# Fitting a minibinder to a Treponema DMP19 domain

This site poses a problem of mixed chemistry. Its helices present aromatic and other nonpolar side chains among acids, amides and exposed backbone. A binder has to cover the greasy surface while offering partners to the polar groups it takes away from water.

The target is a Treponema protein containing a DNA mimic protein DMP19 C-terminal domain, and the sequence here may be just one domain of it. The binder has 81 residues. All structures and binding outcomes are computed estimates, and none has been measured.

Target sequence: MFWGNDLGNWKEYESLNKKTLFGNEEYWKKYIGISATLAKEIPQAFLYEVVCCYSYYVIGNSENEEMRQKFLELPEILRYTMLIGLYEGEINNGGFAQFYDNIGYIVFELQKGLKFFGLKKNKKLIDKSISLIKKRIDISNYYELCSKEELPLDEIDDELSKLDDRFYEYPEDFTEIINSYLDKNREQLITIK

Starting binder: MRRRSKRVYRVIYLLIEVVAKARIEKGNEEEAIEAYRKAIEEVDDLPRPPIFEAIKIISEAFGVSEIEIFFVYLRVARELR

Modelled complex:
């Protein structure tokens, strides 16, 4: 059970933070980056979360087109990891409907990130959600409709709920897939030289 | 107009509960209960909080960094089915 293991996870998190400065706000305020030392010291099992947290800190809580511009400024490996973290977060928070309401601006870049990591099952879910929207709008208007909160989400809500259910099954272990990729490419995570 | 997703309450409330429980187990019970109540009240006042806003609310209520809350959120989300 998560709560039975939460105490262990919190202790492990505290140990990781002490050792690697992961989650240390004083470090991030001063350096705003992943040093060569930190990139080497992050345990493989935490790479996804640490990279997501770094990207979170760097881009802040920007919204809409500003958020998209900040994502585009990140190196691809950080960008795609963060986008998948936000995708996971928004779907678990309120499904595909909430994903489109809150961060629909990033959907096409997220598509690229899912392909980048070879997350085929999650890419199918996103592709299907885009297909449902394309049937109801001229896709050339997507960003305008997204910014006006006028995507036809209510009209496809039942179909989006089916995609939510598929996501909640976690049909592929995307965290482990991403962790493995990041572990093999730790040198690409370094932003402080 | 937009339907409120029942999922949003489950994950956010579970996250608040997990953070509060961890703080209680570290001996901060009275402070953790007050933070829990504050976080619940603020979340209840929002029709559809984005995850970043929920993280802010929880971070301010418990005095835990937004980065730590996001880390916990990513792990908690996998415990829901």
């Amino acid at each position: 059970m998560f709560w039975g293991n939460d105490l262990g996870n919190w202790k492990e998190y505290e140990s990781l933070n002490k050792k690697t400065l992961f989650g240390n706000e004083e470090y991030w305020k001063k350096y705003i980056g992943i040093s060569a030392t930190l990139a080497k010291e992050i345990p493989q099992a935490f790479l996804y979360e640490v990279v997501c947290c770094y990207s979170y800190y760097v881009i802040g809580n920007s919204e809409n087109e500003e958020m998209r511009q900040k994502f585009l400024e990140l190196p691809e490996i950080l960008r795609y990891t963060m986008l998948i973290g936000l995708y996971e977060g928004e779907i678990n928070n309120g499904g595909f409907a909430q994903f489109y309401d809150n961060i629909g601006y990033i959907v096409f870049e997220l598509q690229k990130g899912l392909k980048f990591f070879g997350l085929k099952k999650n890419k199918k879910l996103i592709d299907k959600s885009i297909s449902l929207i394309k049937k109801r709008i001229d896709i050339s208007n997507y960003y305008e409709l997204c910014s006006k909160e006028e995507l036809p989400l209510d009209e496809i809500d039942d179909e989006l709920s089916k995609l939510d259910d598929r996501f909640y099954e976690y049909p592929e272990d995307f965290t482990e897939i991403i962790n493995s990729y990041l572990d093999k490419n730790r040198e690409q995570l370094i932003t402080i030289k | 107009m937009r339907r409120r997703s029942k999922r949003v309450y489950r994950v956010i409330y579970l996250l608040i509960e997990v953070v509060a429980k961890a703080r209680i187990e570290k001996g901060n019970e009275e402070e953790a209960i007050e933070a829990y109540r504050k976080a619940i009240e603020e979340v209840d006042d929002l029709p559809r909080p984005p995850i970043f806003e929920a993280i802010k609310i929880i971070s301010e209520a418990f005095g835990v960094s937004e980065i730590e809350i996001f880390f916990v959120y990513l792990r908690v989300a996998r415990e829901l089915r």

Each mutant is made from the baseline, meaning the best design so far, and compared with it. Edited residues always belong to the binder.

## R7→E + Y73→G + E79→D

Loop residue R7 rests against target G94 and Y168. In helix 4, Y73 hydrogen-bonds to the target backbone at G89 and N93, while E79 has no steady partner. Versus the baseline, this mutant is predicted to bind worse and is dropped. No reliable pose emerges, so contacts cannot explain the loss.

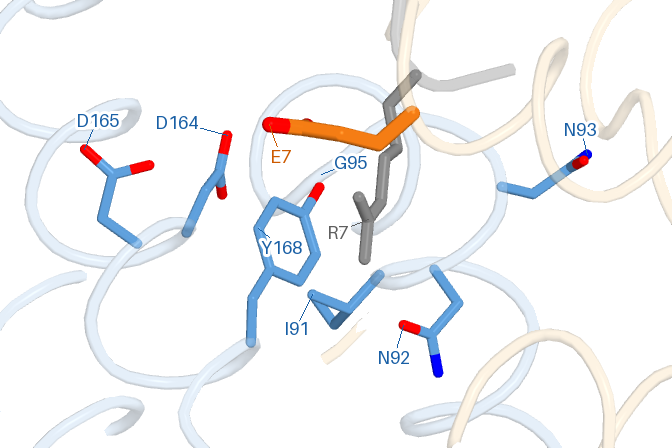
R7→E laid onto the earlier pose, with the old side chain gray, the new one orange, and target residues including N92, D164 and Y168 blue. Each close-up shows one of several predicted models, with close polar atoms joined by dashes; the text follows the consensus of the predictions, so the two can differ.

## F52→L

F52, in helix 3, lies against target Y56 and L86. Predicted binding with leucine improves greatly, and the edit enters the baseline. L52 keeps both partners and adds a backbone hydrogen bond to target N61. The pose shifts, giving binder K56 and R48 hydrogen bonds to target N61 and N102, respectively. The smaller side chain probably lets the helix settle more comfortably.

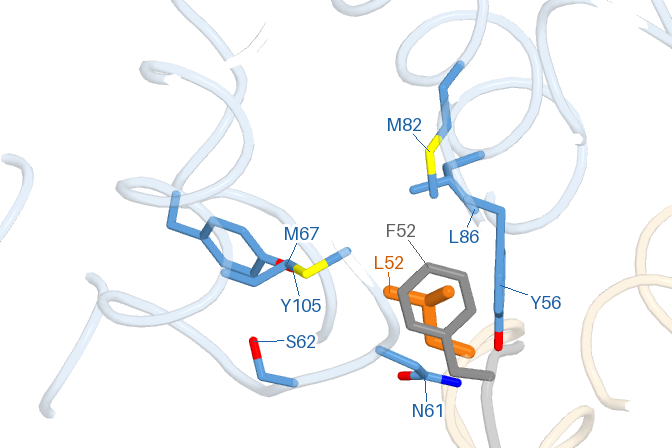
F52→L with target Y56, N61, M67 and L86.

## I55→H

I55, also in helix 3, touches target Y56. The mutant's modelled interaction loses strength against the baseline, so isoleucine stays. Histidine finds no lasting contact, the pose shifts, and binder K56 loses target N61. A polar ring seems a poor substitute for aliphatic packing here.

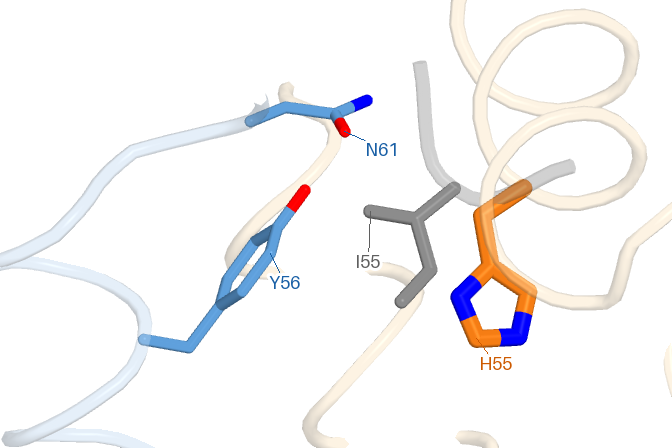
I55→H with target Y56 and N61.

## A77→V

A77, in helix 4, only grazes target E88. With valine engineered in, the target is expected to find the binder a tighter partner, and the edit is kept. V77 sits against E88, suggesting that its extra carbons fill a gap. Even glutamate has a nonpolar stem available for packing.

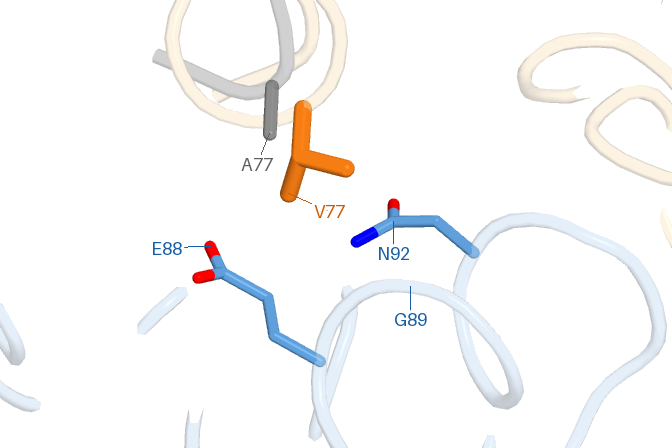
A77→V with target E88, G89 and N92.

## L74→F

L74, in helix 4, meets target E49 and C52. This mutant's predicted grip is far looser than before, and leucine remains. Phenylalanine keeps both contacts and adds target Y48, but binder K56 loses its hydrogen bond to target N61. The rigid ring may fit poorly enough to disturb the interface elsewhere.

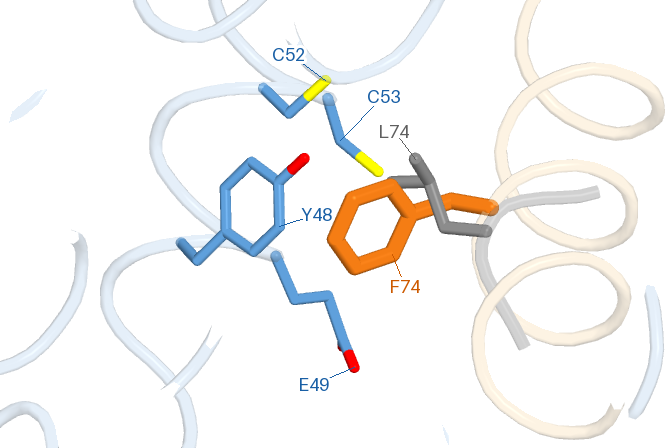
L74→F with target Y48, E49, C52 and C53.

## R4→K

R4 lies in a loop without steady target contact. Here is what lysine does: it leaves computed affinity about unchanged, and the baseline stands. K4 is equally unengaged, which probably explains why this charge-preserving swap matters little.

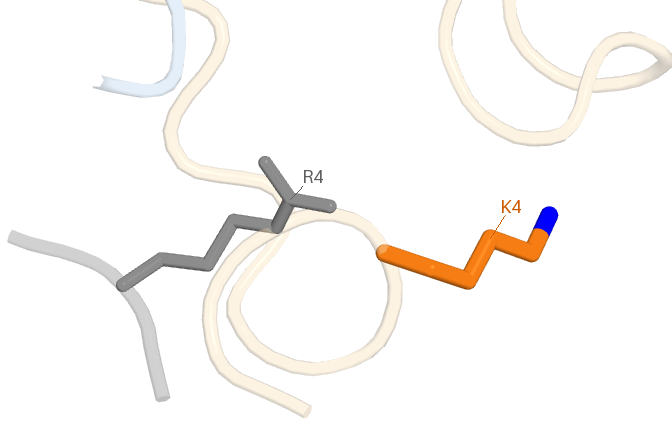
R4→K, with the old binder laid onto the new pose and no target residue close enough to draw.

## R10→E

R10, in helix 1, brushes target N93. Versus the baseline, the mutant is predicted to bind about equally well and is not adopted. E10 also just skims N93, so charge here appears to contribute little.

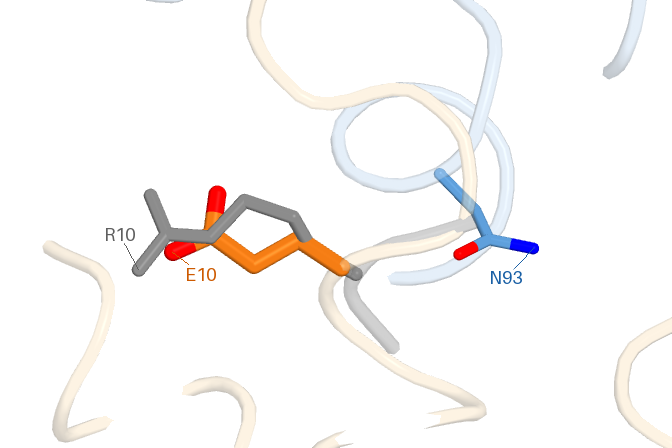
R10→E with target N93.

## R4→Q + I12→F + Y73→A

R4 has no regular partner. I12, in helix 1, touches target N93 and bonds to it through its own backbone, while Y73 now hydrogen-bonds to the target backbone at G85 and G89. Modelled binding with these edits worsens sharply, and they are discarded.

The mutant has no dependable pose. Both mutants so far that remove Y73 share this trait, which casts suspicion on the lost tyrosine, although neither isolates it.

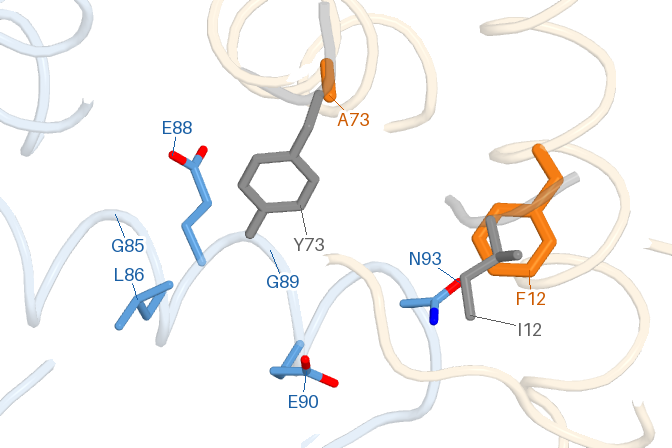
Y73→A + I12→F with target G85, G89 and N93.

## K56→R + L74→V + R78→N

K56, in helix 3, hydrogen-bonds to the backbone of target N61. In helix 4, L74 touches target E49 and C52, and R78 forms a salt bridge with E49. The predicted interaction loses much of its strength against the baseline, which is retained.

R56 lets go of N61, V74 meets target E49 and C53, and neutral N78 scarcely reaches E49. Lost polar links and altered packing could all contribute.

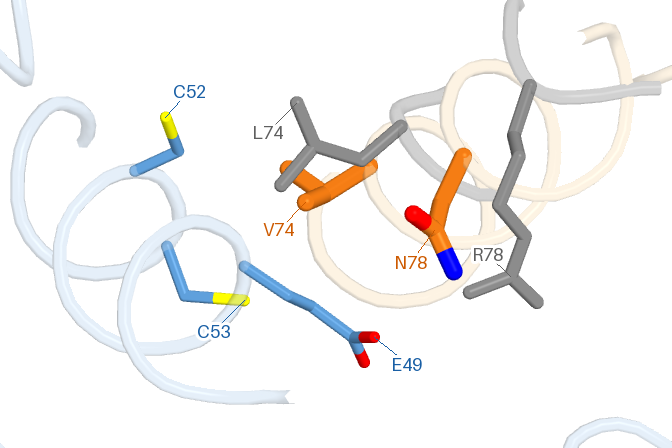
L74→V + R78→N with target E49, C52 and C53.

## E66→D

E66, in helix 4, leans on target Y56 and hydrogen-bonds to it. If aspartate is built in, the target is expected to find an essentially unchanged partner, so E66 stays. D66 preserves both interactions, suggesting that either acid has enough reach.

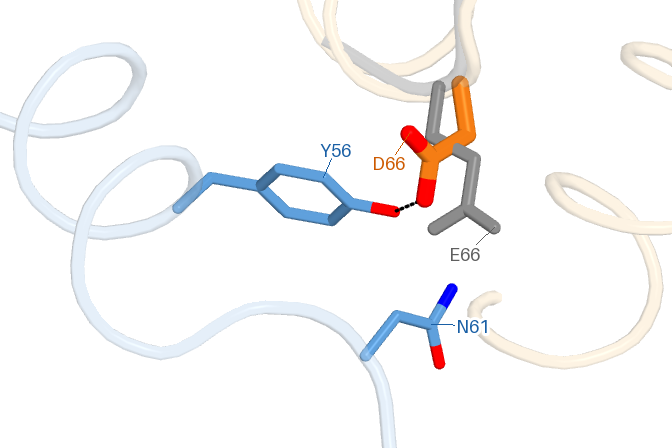
E66→D with target Y56 and N61.

## V8→G + K21→E + P50→S

In the loops, V8 lightly touches target N93 and G94, and P50 rests on target N102. K21, in helix 1, has no persistent contact. The mutant's computed grip is tighter than before, and all three edits join the baseline.

G8 grazes N93, E21 remains free, and S50 still meets N102. Elsewhere, binder E25 and R75 gain packing against target K19 and E49, respectively, while some hydrogen bonds disappear. More flexible loops may help, but the contacts offer no clear explanation and no single edit can take credit.

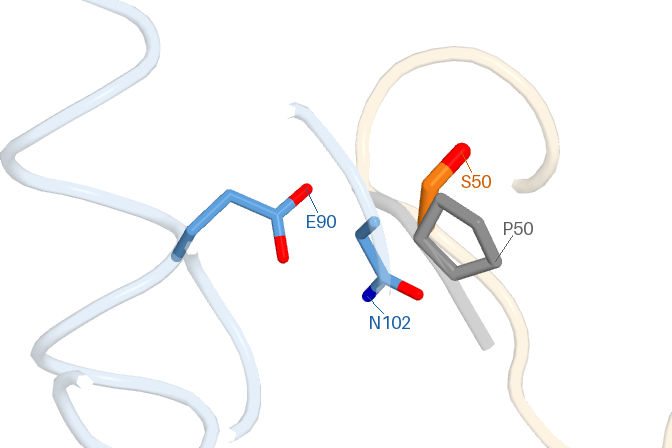
P50→S with target E90 and N102.

## L74→R

In this baseline, L74 contacts target C52. Arginine lowers predicted affinity and is not kept. Yet R74 forms a salt bridge with target E88 and hydrogen bonds to target Y48 and the G85 backbone. Meanwhile, binder Y73 loses its bond to target G89, and binder L52 and I55 lose packing. As with phenylalanine, a residue shaped differently from leucine seems to gain local contacts at the expense of the wider fit.

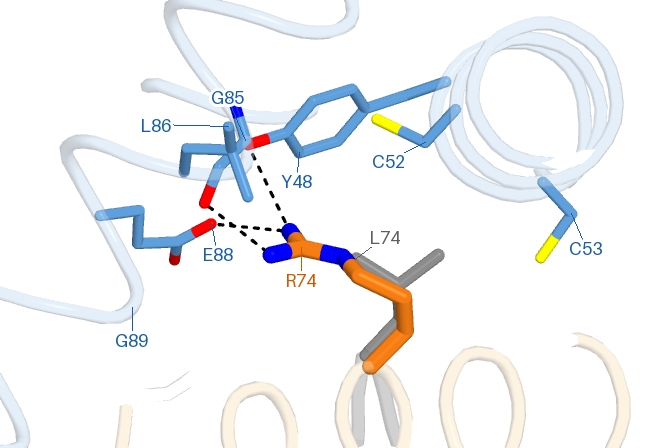
L74→R with target Y48, C52, G85 and E88.

## S65→P

S65, in the loop just before helix 4, has no stable target contact. Versus the baseline, proline is predicted to bind about equally well, and serine stays. P65 makes no steady contact either, and its constrained backbone appears tolerable here.

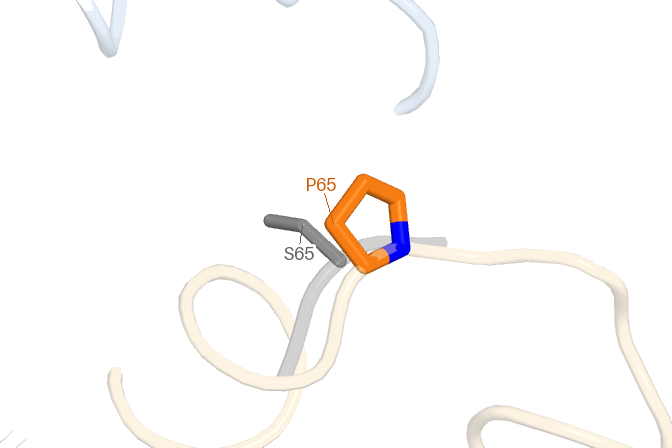
S65→P, with no target residue near enough to draw.

## R48→K + I67→P + L74→R

Loop residue R48 lies against target D101 and N102. In helix 4, I67 covers target C53, Y56 and Y57, and L74 meets target C52. Predicted binding with this combination worsens, leaving the baseline in place.

K48 forms salt bridges with target D101 and E149, and R74 with target E49 and E88, but P67 retains only Y57. Proline may cost packing and helix stability, though L74→R is already unfavorable alone.

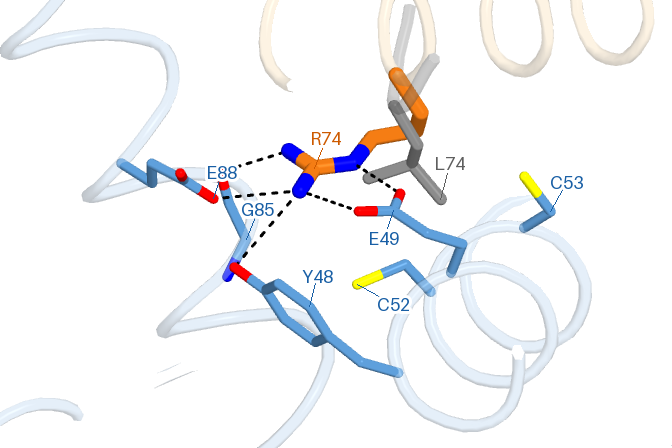
L74→R with target Y48, E49, G85 and E88.

## R48→N

R48 again starts against target D101 and N102. The modelled interaction roughly keeps the strength of the baseline, which carries on unedited. N48 hydrogen-bonds to D101, so a neutral polar group seems sufficient.

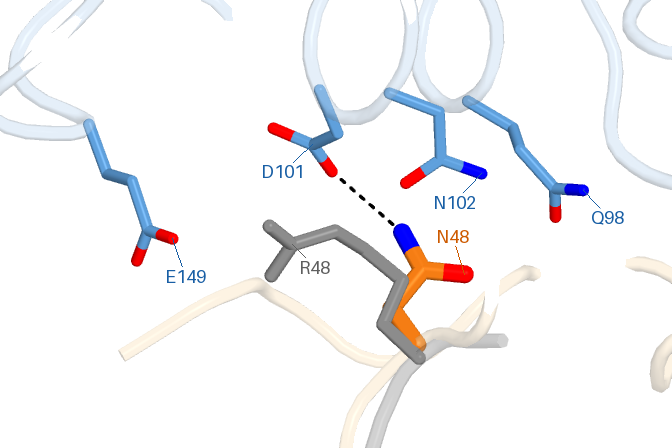
R48→N with target Q98, D101, N102 and E149.

## F70→L

F70, in helix 4, nestles against target C52, C53 and Y56. With leucine installed, the target is predicted to find a far looser partner, so phenylalanine remains. L70 touches the same residues, and their identities alone cannot explain the drop. The broad aromatic face probably covers this patch more completely.

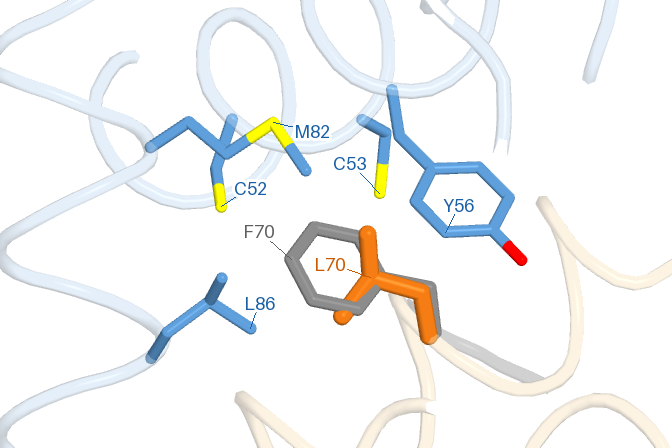
F70→L with target C52, C53, Y56, M82 and L86.

## I51→V + I55→T + Y73→I

In helix 3, I51 contacts target G89 and E90, bonding to E90 through its own backbone, and I55 touches target Y56. Y73 hydrogen-bonds to the target backbone at G85 and G89. The mutant's predicted grip is looser than before, and it is set aside.

V51 and T55 keep their partners, whereas I73 has no steady contact. Losing tyrosine's reach and hydroxyl is a plausible cause, though the other edits may share the blame.

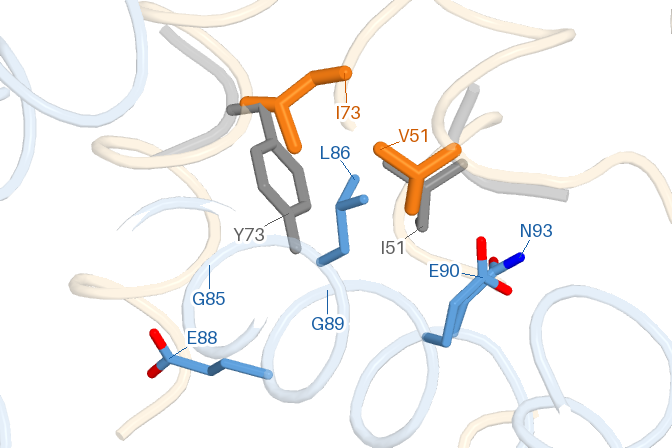
I51→V + Y73→I with target G85, G89, E90 and N93.

## V8→G + K21→E + P50→S + F52→L + A77→V

The best design overall carries these five edits. It is predicted to bind far better than the start, with a confidently modelled interface.

Final binder: MRRRSKRGYRVIYLLIEVVAEARIEKGNEEEAIEAYRKAIEEVDDLPRPSILEAIKIISEAFGVSEIEIFFVYLRVVRELR

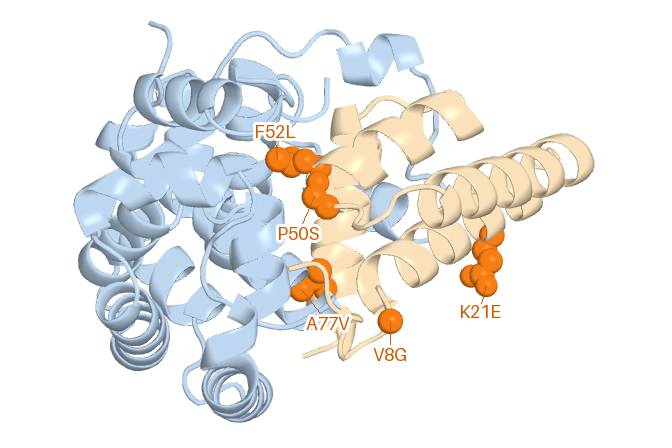
The whole final complex, with the target pale blue, the binder pale orange, and side chains that differ from the start as orange spheres.

## What this target wants from a binder

The predictions favor a closely fitted helix 4, with aromatic F70 over target C52, C53 and Y56, leucine at 74, and valine rather than alanine at 77. Tyrosine at 73, isoleucine at 67 and arginine at 78 also look worth keeping, though that evidence comes from combined edits. Either acid at 66 can bond to target Y56.

In helix 3, the models prefer aliphatic L52 and I55, with K56 reaching the backbone of target N61. The binder backbone around positions 9 to 12 adds hydrogen bonds to target N93. Binder positions 4, 10, 48 and 65 tolerate the single edits tried.

The predictions argue against phenylalanine or arginine at 74, histidine at 55, and removing the ring at 70 or, probably, 73. Fit appears to matter more than added salt bridges, and it depends on position: the same phenylalanine-to-leucine swap greatly helps predicted binding at 52 and greatly harms it at 70.